# Editing a nanobody against a Paraburkholderia DUF2442 protein

The target was a DUF2442 domain-containing protein from Paraburkholderia: MRGVVFDLRFDNTHLLLNLSDGQSVRFPLNWFPVLKAATATEREHFAISLDQQQLFWPEIDEDLNVAALL

The starting nanobody, numbered sequentially along its chain, was: QVQLVESGGGLVQAGGSLRLSCAASGRTFSTMIMAWFRQAPGKEREFVAAVFPRGRTVYADSVKGRFTISRDNAKNTVFLQMNSLKPEDTAVYYCAAIDLSDNTTDVDNPHYWGQGTQVTVSS

Here is the predicted structure of the unmutated complex.
């Protein structure tokens, strides 16, 4: 069973999803058009939900259900 | 080990439709991201579409609205329905699988690839 999200990192082309069980998944930003269109600063301004299964970007009105990605 | 076999390619006129199939064998299909890539002559292989284990879909901008990816977990099969085909869609189409159970997974570098099926769209 996979862990929940504990951290998220970005570079110019990818996001890295770090999970609580020690696993990581790299996704291309092209798969997330709102994040791809955002500035690097906007992408870094995210919040993790209390159950650690959702990510929110209030500045760009984007939400991701992490469980749906796994 | 996963083996992927594509089928359904062929010659079709512009505006037409094709449905590609990819049969997977080996490891558990239901936990993998399944994807289609394509490569036209003289070009780099490019992403077309992906479907996540729980059904979320992603499309390249060039095919959005025209192509639909789907999966049948009971049959270990992924499909690509291609409508409103254009000559620019001419390419070898590859099925790929990304195993999310690895400790570190990079979805841009799938470990499993099919041998490809040719799609030719004439004007």

All structures and effects on binding described here were computed, not measured.

## R56M

The nanobody's R56, in CDR2, rested against target L69. Judged against the starting design, the predicted effect of R56M on binding was an improvement, and this variant became the running best. Methionine kept the L69 contact, and its uncharged side chain probably suited that greasy neighbor better.

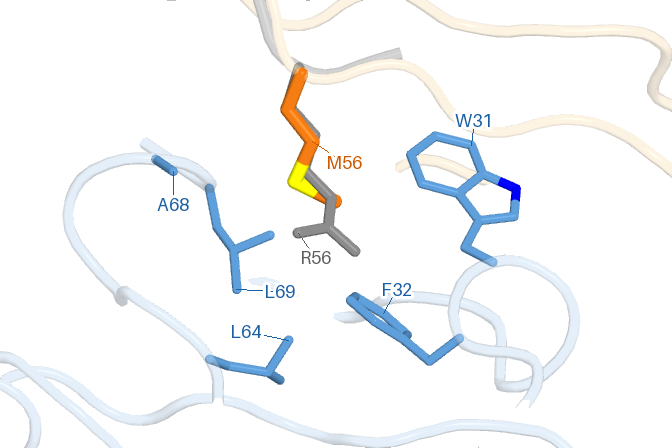
R56M, with the old side chain in gray, the new one in orange, and target W31, F32, L64, A68 and L69 in blue. In every panel, a dashed line is a polar contact in that particular model; the discussion ignores those that don't recur across predictions.

## T104N

In CDR3, T104 only grazed target S24. Built from the running best, the T104N variant was predicted to bind neither more strongly nor more weakly, and was set aside. Asparagine formed a hydrogen bond to S24, but the nanobody's N103 lost its backbone bond to the same residue, perhaps an even trade.

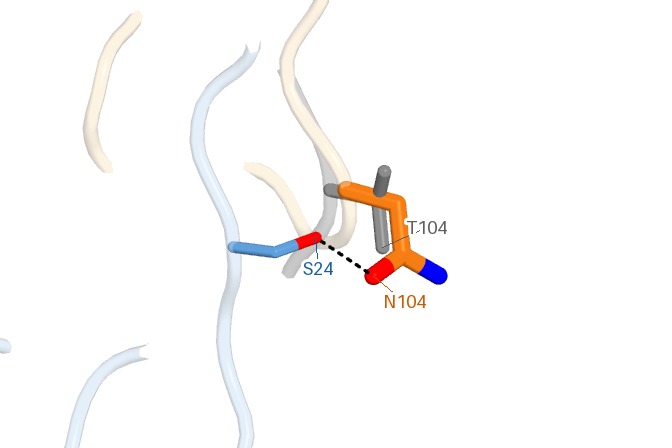
T104N beside target S24.

## F52V/D106Q

F52 in CDR2 lay against target F27, W31 and L69, while D106 in CDR3 leaned on target R26 and formed a salt bridge with it. Owing to F52V/D106Q, the modelled complex weakened, and both edits were dropped. The nanobody could not be placed reliably, so its new contacts were unknown. Lost aromatic bulk, lost charge or both could have been responsible.

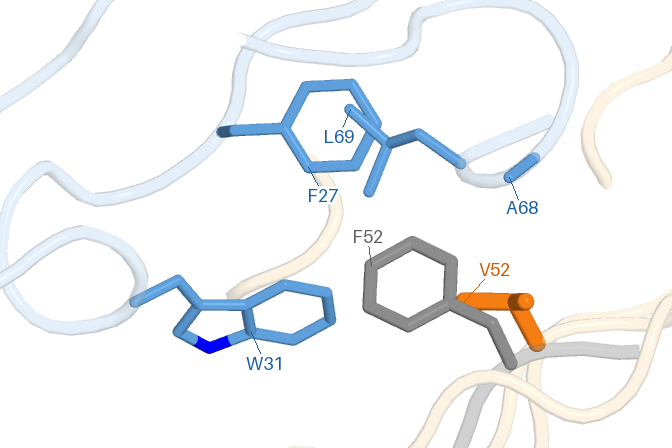
F52V with target F27, W31, A68 and L69.

## D106L

This edit put leucine in place of the aspartate paired with target R26. Predicted binding went down sharply, and D106L was discarded. No trustworthy binding geometry emerged, but leucine cannot balance arginine's charge, which suggests that the salt bridge mattered.

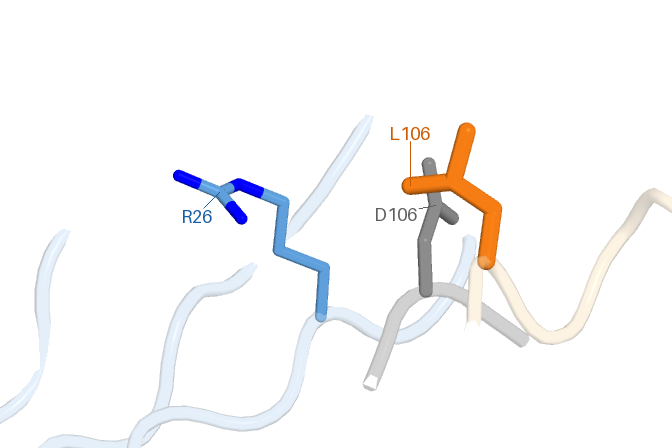
D106L beside target R26.

## Y59K/D102Y

Y59 in CDR2 brushed target N30, and D102 in CDR3 brushed target Q23. The computed effect of Y59K/D102Y was better binding than the running best, so both edits were carried forward. K59 had no consistent target contact, and Y102 still only skimmed Q23. The contacts did not explain the gain, and neither edit could be credited alone.

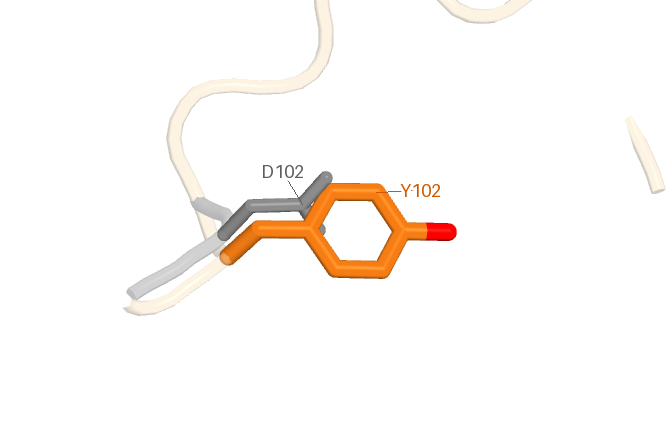
D102Y, with no target residue near enough to be drawn.

## T104Y

Tyrosine replaced the CDR3 threonine that lightly touched target S24. The resulting variant was predicted to be the stronger binder and became the running best. Y104 lay against both S24 and R26 on the target's strand. Its broad ring probably covered surface that threonine and asparagine were too small to reach.

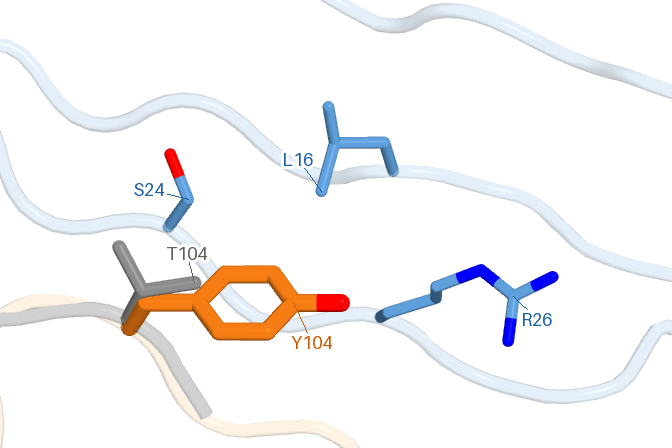
T104Y with target L16, S24 and R26.

## L100E

L100 in CDR3 nestled against target V25 and L70, with its backbone hydrogen-bonded to target R2. With L100E, the predicted complex weakened, so leucine stayed. Glutamate kept the R2 bond and L70 contact but lost V25, while the nanobody's M56 picked up target A68. Putting a charge into this hydrophobic patch was the likely cost.

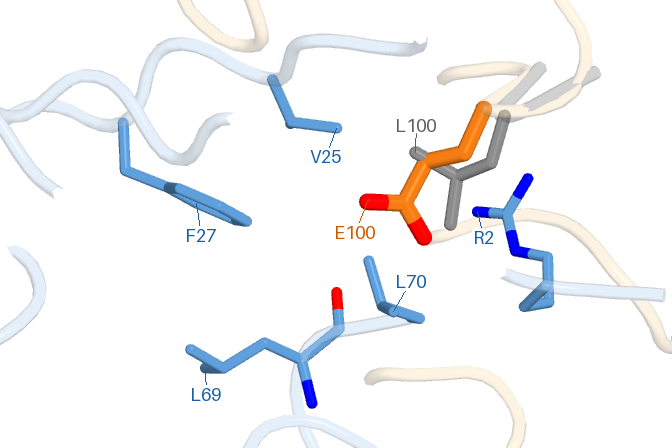
L100E among target R2, V25, F27, L69 and L70.

## F52I/R54L

In CDR2, F52 contacted target F27, W31 and L69, whereas R54 scarcely reached target A67 and L70. Modelled binding went down with F52I/R54L, and the pair was not kept. I52 held only L69, and the nanobody's P53 lost target L70. New contacts from L54 to target A68 and from T105 to target V25 apparently did not compensate. Losing the two aromatic partners was a plausible cause, though this variant did not separate the edits.

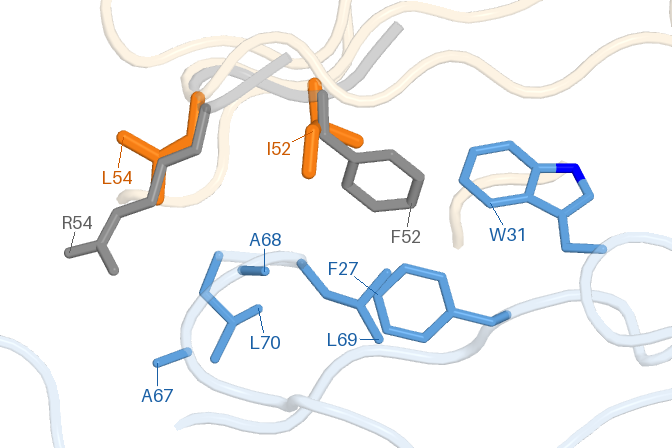
F52I/R54L with target F27, W31, A67, A68, L69 and L70.

## T105V

T105 in CDR3 was hydrogen-bonded, backbone to backbone, with target S24 and R26. The predicted effect of T105V against the running best was neutral, and threonine remained. Valine preserved those bonds and added contact with target V25. Elsewhere, the nanobody's L100 gained a backbone bond to target Q23, while Y104 lost contact with target R26. These shifts may have offset one another.

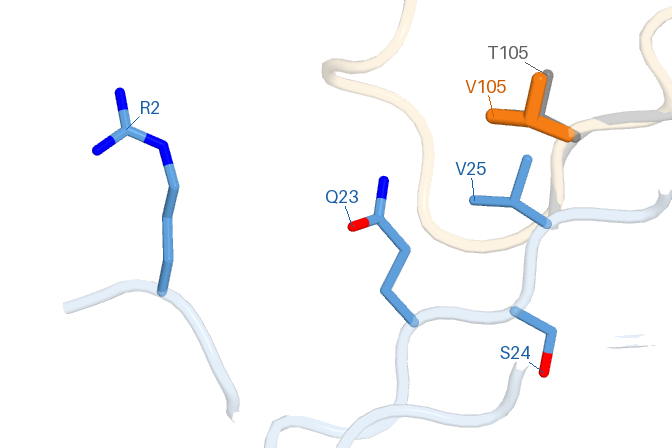
T105V with target R2, Q23, S24 and V25.

## S101K

S101 in CDR3 made only glancing contact with target R2 and Q23. The S101K variant was computed to bind about as well as the running best and was not adopted. Lysine stayed just as peripheral, which may explain the result, although the nanobody's M56 gained contact with target A68.

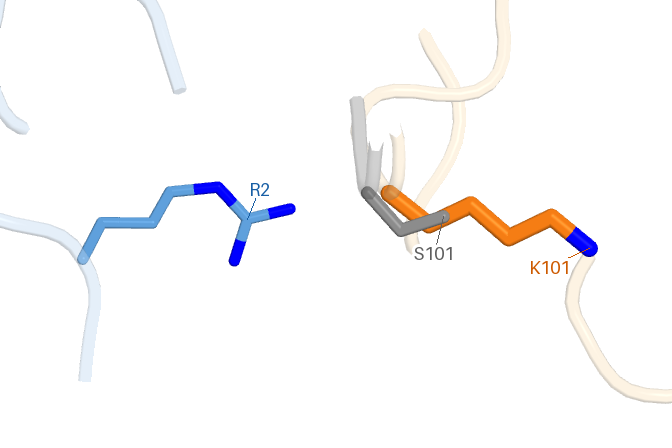
S101K near target R2.

## F52W

Tryptophan enlarged the CDR2 ring that sat against target F27, W31 and L69. Owing to F52W, the modelled complex weakened, and phenylalanine was retained. W52 kept all three partners and added a hydrogen bond to the L69 backbone, but the nanobody's P53 lost target L70. The larger ring may have disturbed the fit of the surrounding loop.

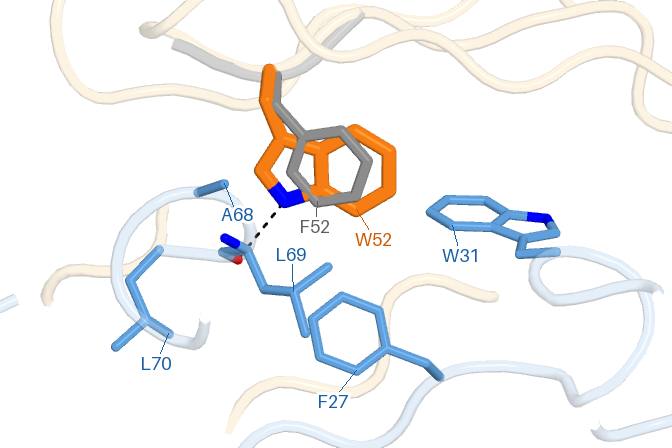
F52W with target F27, W31, A68, L69 and L70.

## N103D

N103 in CDR3 shared a backbone hydrogen bond with target S24. With N103D, predicted binding stayed put, as did the running best. Aspartate made the same bond, presumably because it did not depend on the side chain.

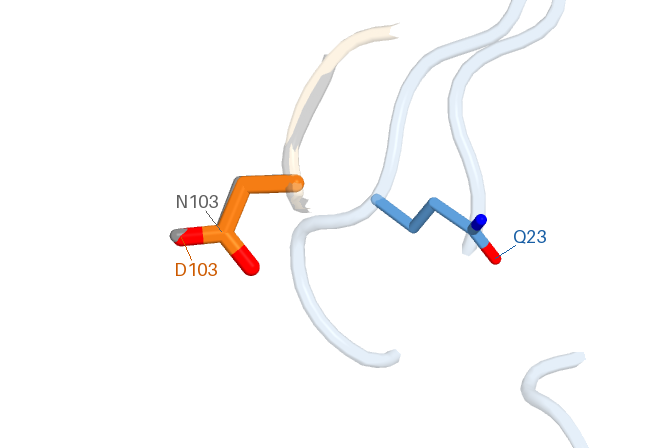
N103D near target Q23.

## M56L

The methionine introduced in CDR2 rested on target L69. Judged against the running best, the expected effect of M56L on binding was neutral, so methionine stayed. Leucine only grazed target A68 and L69, while the nanobody's L100 gained a backbone bond to target Q23. Being nonpolar may have mattered more here than fitting closely.

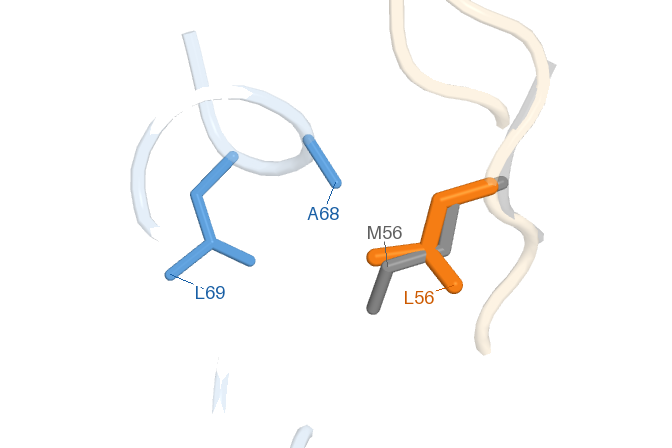
M56L beside target A68 and L69.

## D108E

D108 in CDR3 sat against target H14 and hydrogen-bonded to it. The D108E variant was the stronger binder in the prediction and became the running best. Glutamate kept the hydrogen bond, while its packing shifted from H14 to target P28. The extra methylene probably let the acid reach H14 from a more comfortable position.

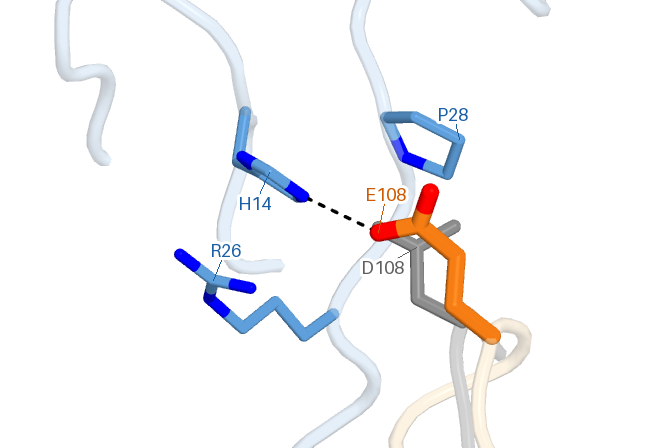
D108E with target H14, R26 and P28.

## N103S

Serine replaced the CDR3 asparagine whose backbone paired with target S24. After N103S, the modelled complex held about as well as before, and the edit was left out. The bond persisted, as it had with aspartate, again suggesting a main-chain role.

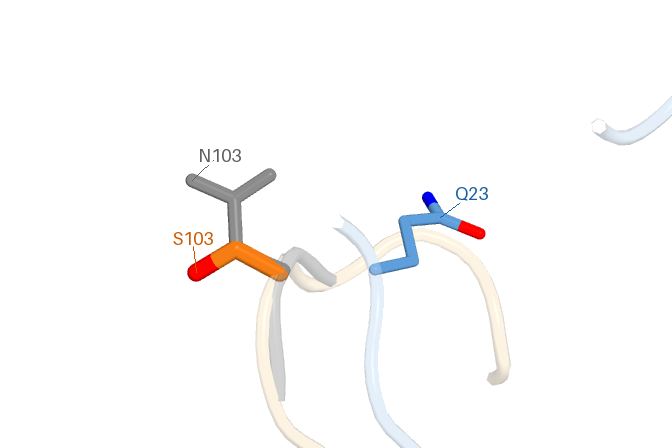
N103S near target Q23.

## R54L

In the running best, R54 in CDR2 now leaned on target A67. Predicted binding stayed level with R54L alone, and arginine was kept. Leucine hardly reached A67, so that contact seemed dispensable. This also pointed to F52I as the likelier problem in F52I/R54L, although the background had since changed.

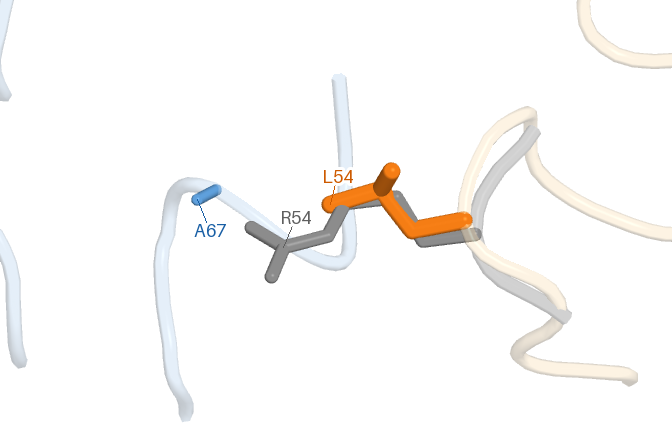
R54L beside target A67.

## Y104F

Y104 in CDR3 covered target S24 and R26. The computed effect of Y104F on binding was neutral, leaving tyrosine in place. Phenylalanine kept both contacts, implying that the earlier gain came from the ring and did not need the hydroxyl.

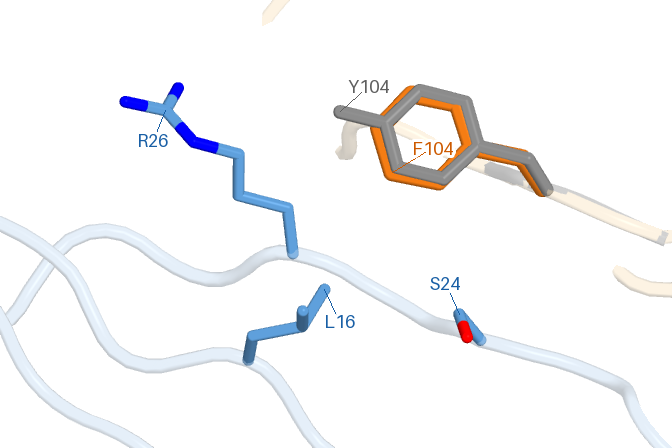
Y104F with target L16, S24 and R26.

## P53I

P53 in CDR2 touched target L70. The P53I variant was predicted to bind neither better nor worse than the running best and was not carried forward. Isoleucine also met L70, so either nonpolar side chain appeared adequate.

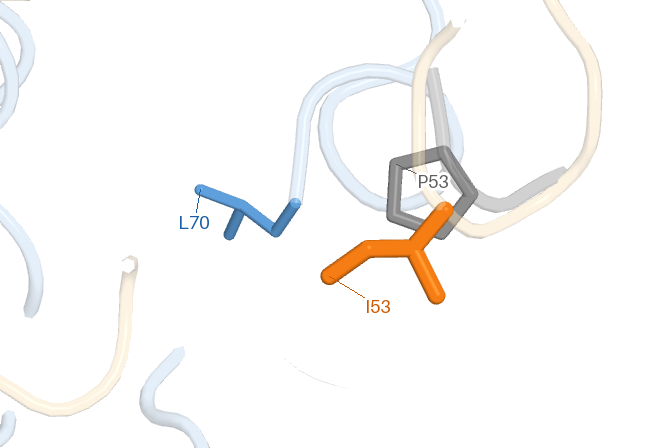
P53I beside target L70.

## R56M/Y59K/D102Y/T104Y/D108E

The best design overall combined these five edits: QVQLVESGGGLVQAGGSLRLSCAASGRTFSTMIMAWFRQAPGKEREFVAAVFPRGMTVKADSVKGRFTISRDNAKNTVFLQMNSLKPEDTAVYYCAAIDLSYNYTDVENPHYWGQGTQVTVSS

It was predicted to bind far better than the starting nanobody, and its interface was modelled with confidence.

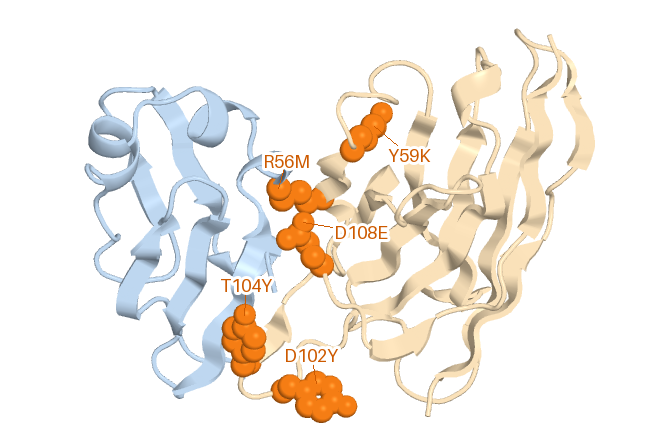
The final complex, with the target in pale blue, the nanobody in pale orange and the side chains changed from the start as orange spheres.

## What this target wants from a binder

The predictions favored a CDR3 running along the target's strand, with the backbones of nanobody positions 103, 105 and 107 bonded to target S24 and R26. The side chains tried at 103 and 105 made little difference. Around that pairing, they favored leucine at 100 against target V25 and L70, an aromatic ring at 104, aspartate at 106 opposite target R26, and glutamate at 108 reaching target H14 and P28.

They also favored nonpolar cover for target F27, W31 and L69. The nanobody's F52 touched all three, with F47, A50, V58 and V107 also surrounding W31, and methionine or leucine at 56 near L69. K59 and Y102 helped as a pair, for no clear structural reason.

The predictions argued against a negative charge at nanobody position 100 and against removing the one at 106. Every variant that replaced F52 also fared worse, although only tryptophan was tested alone, and its extra hydrogen bond did not rescue it.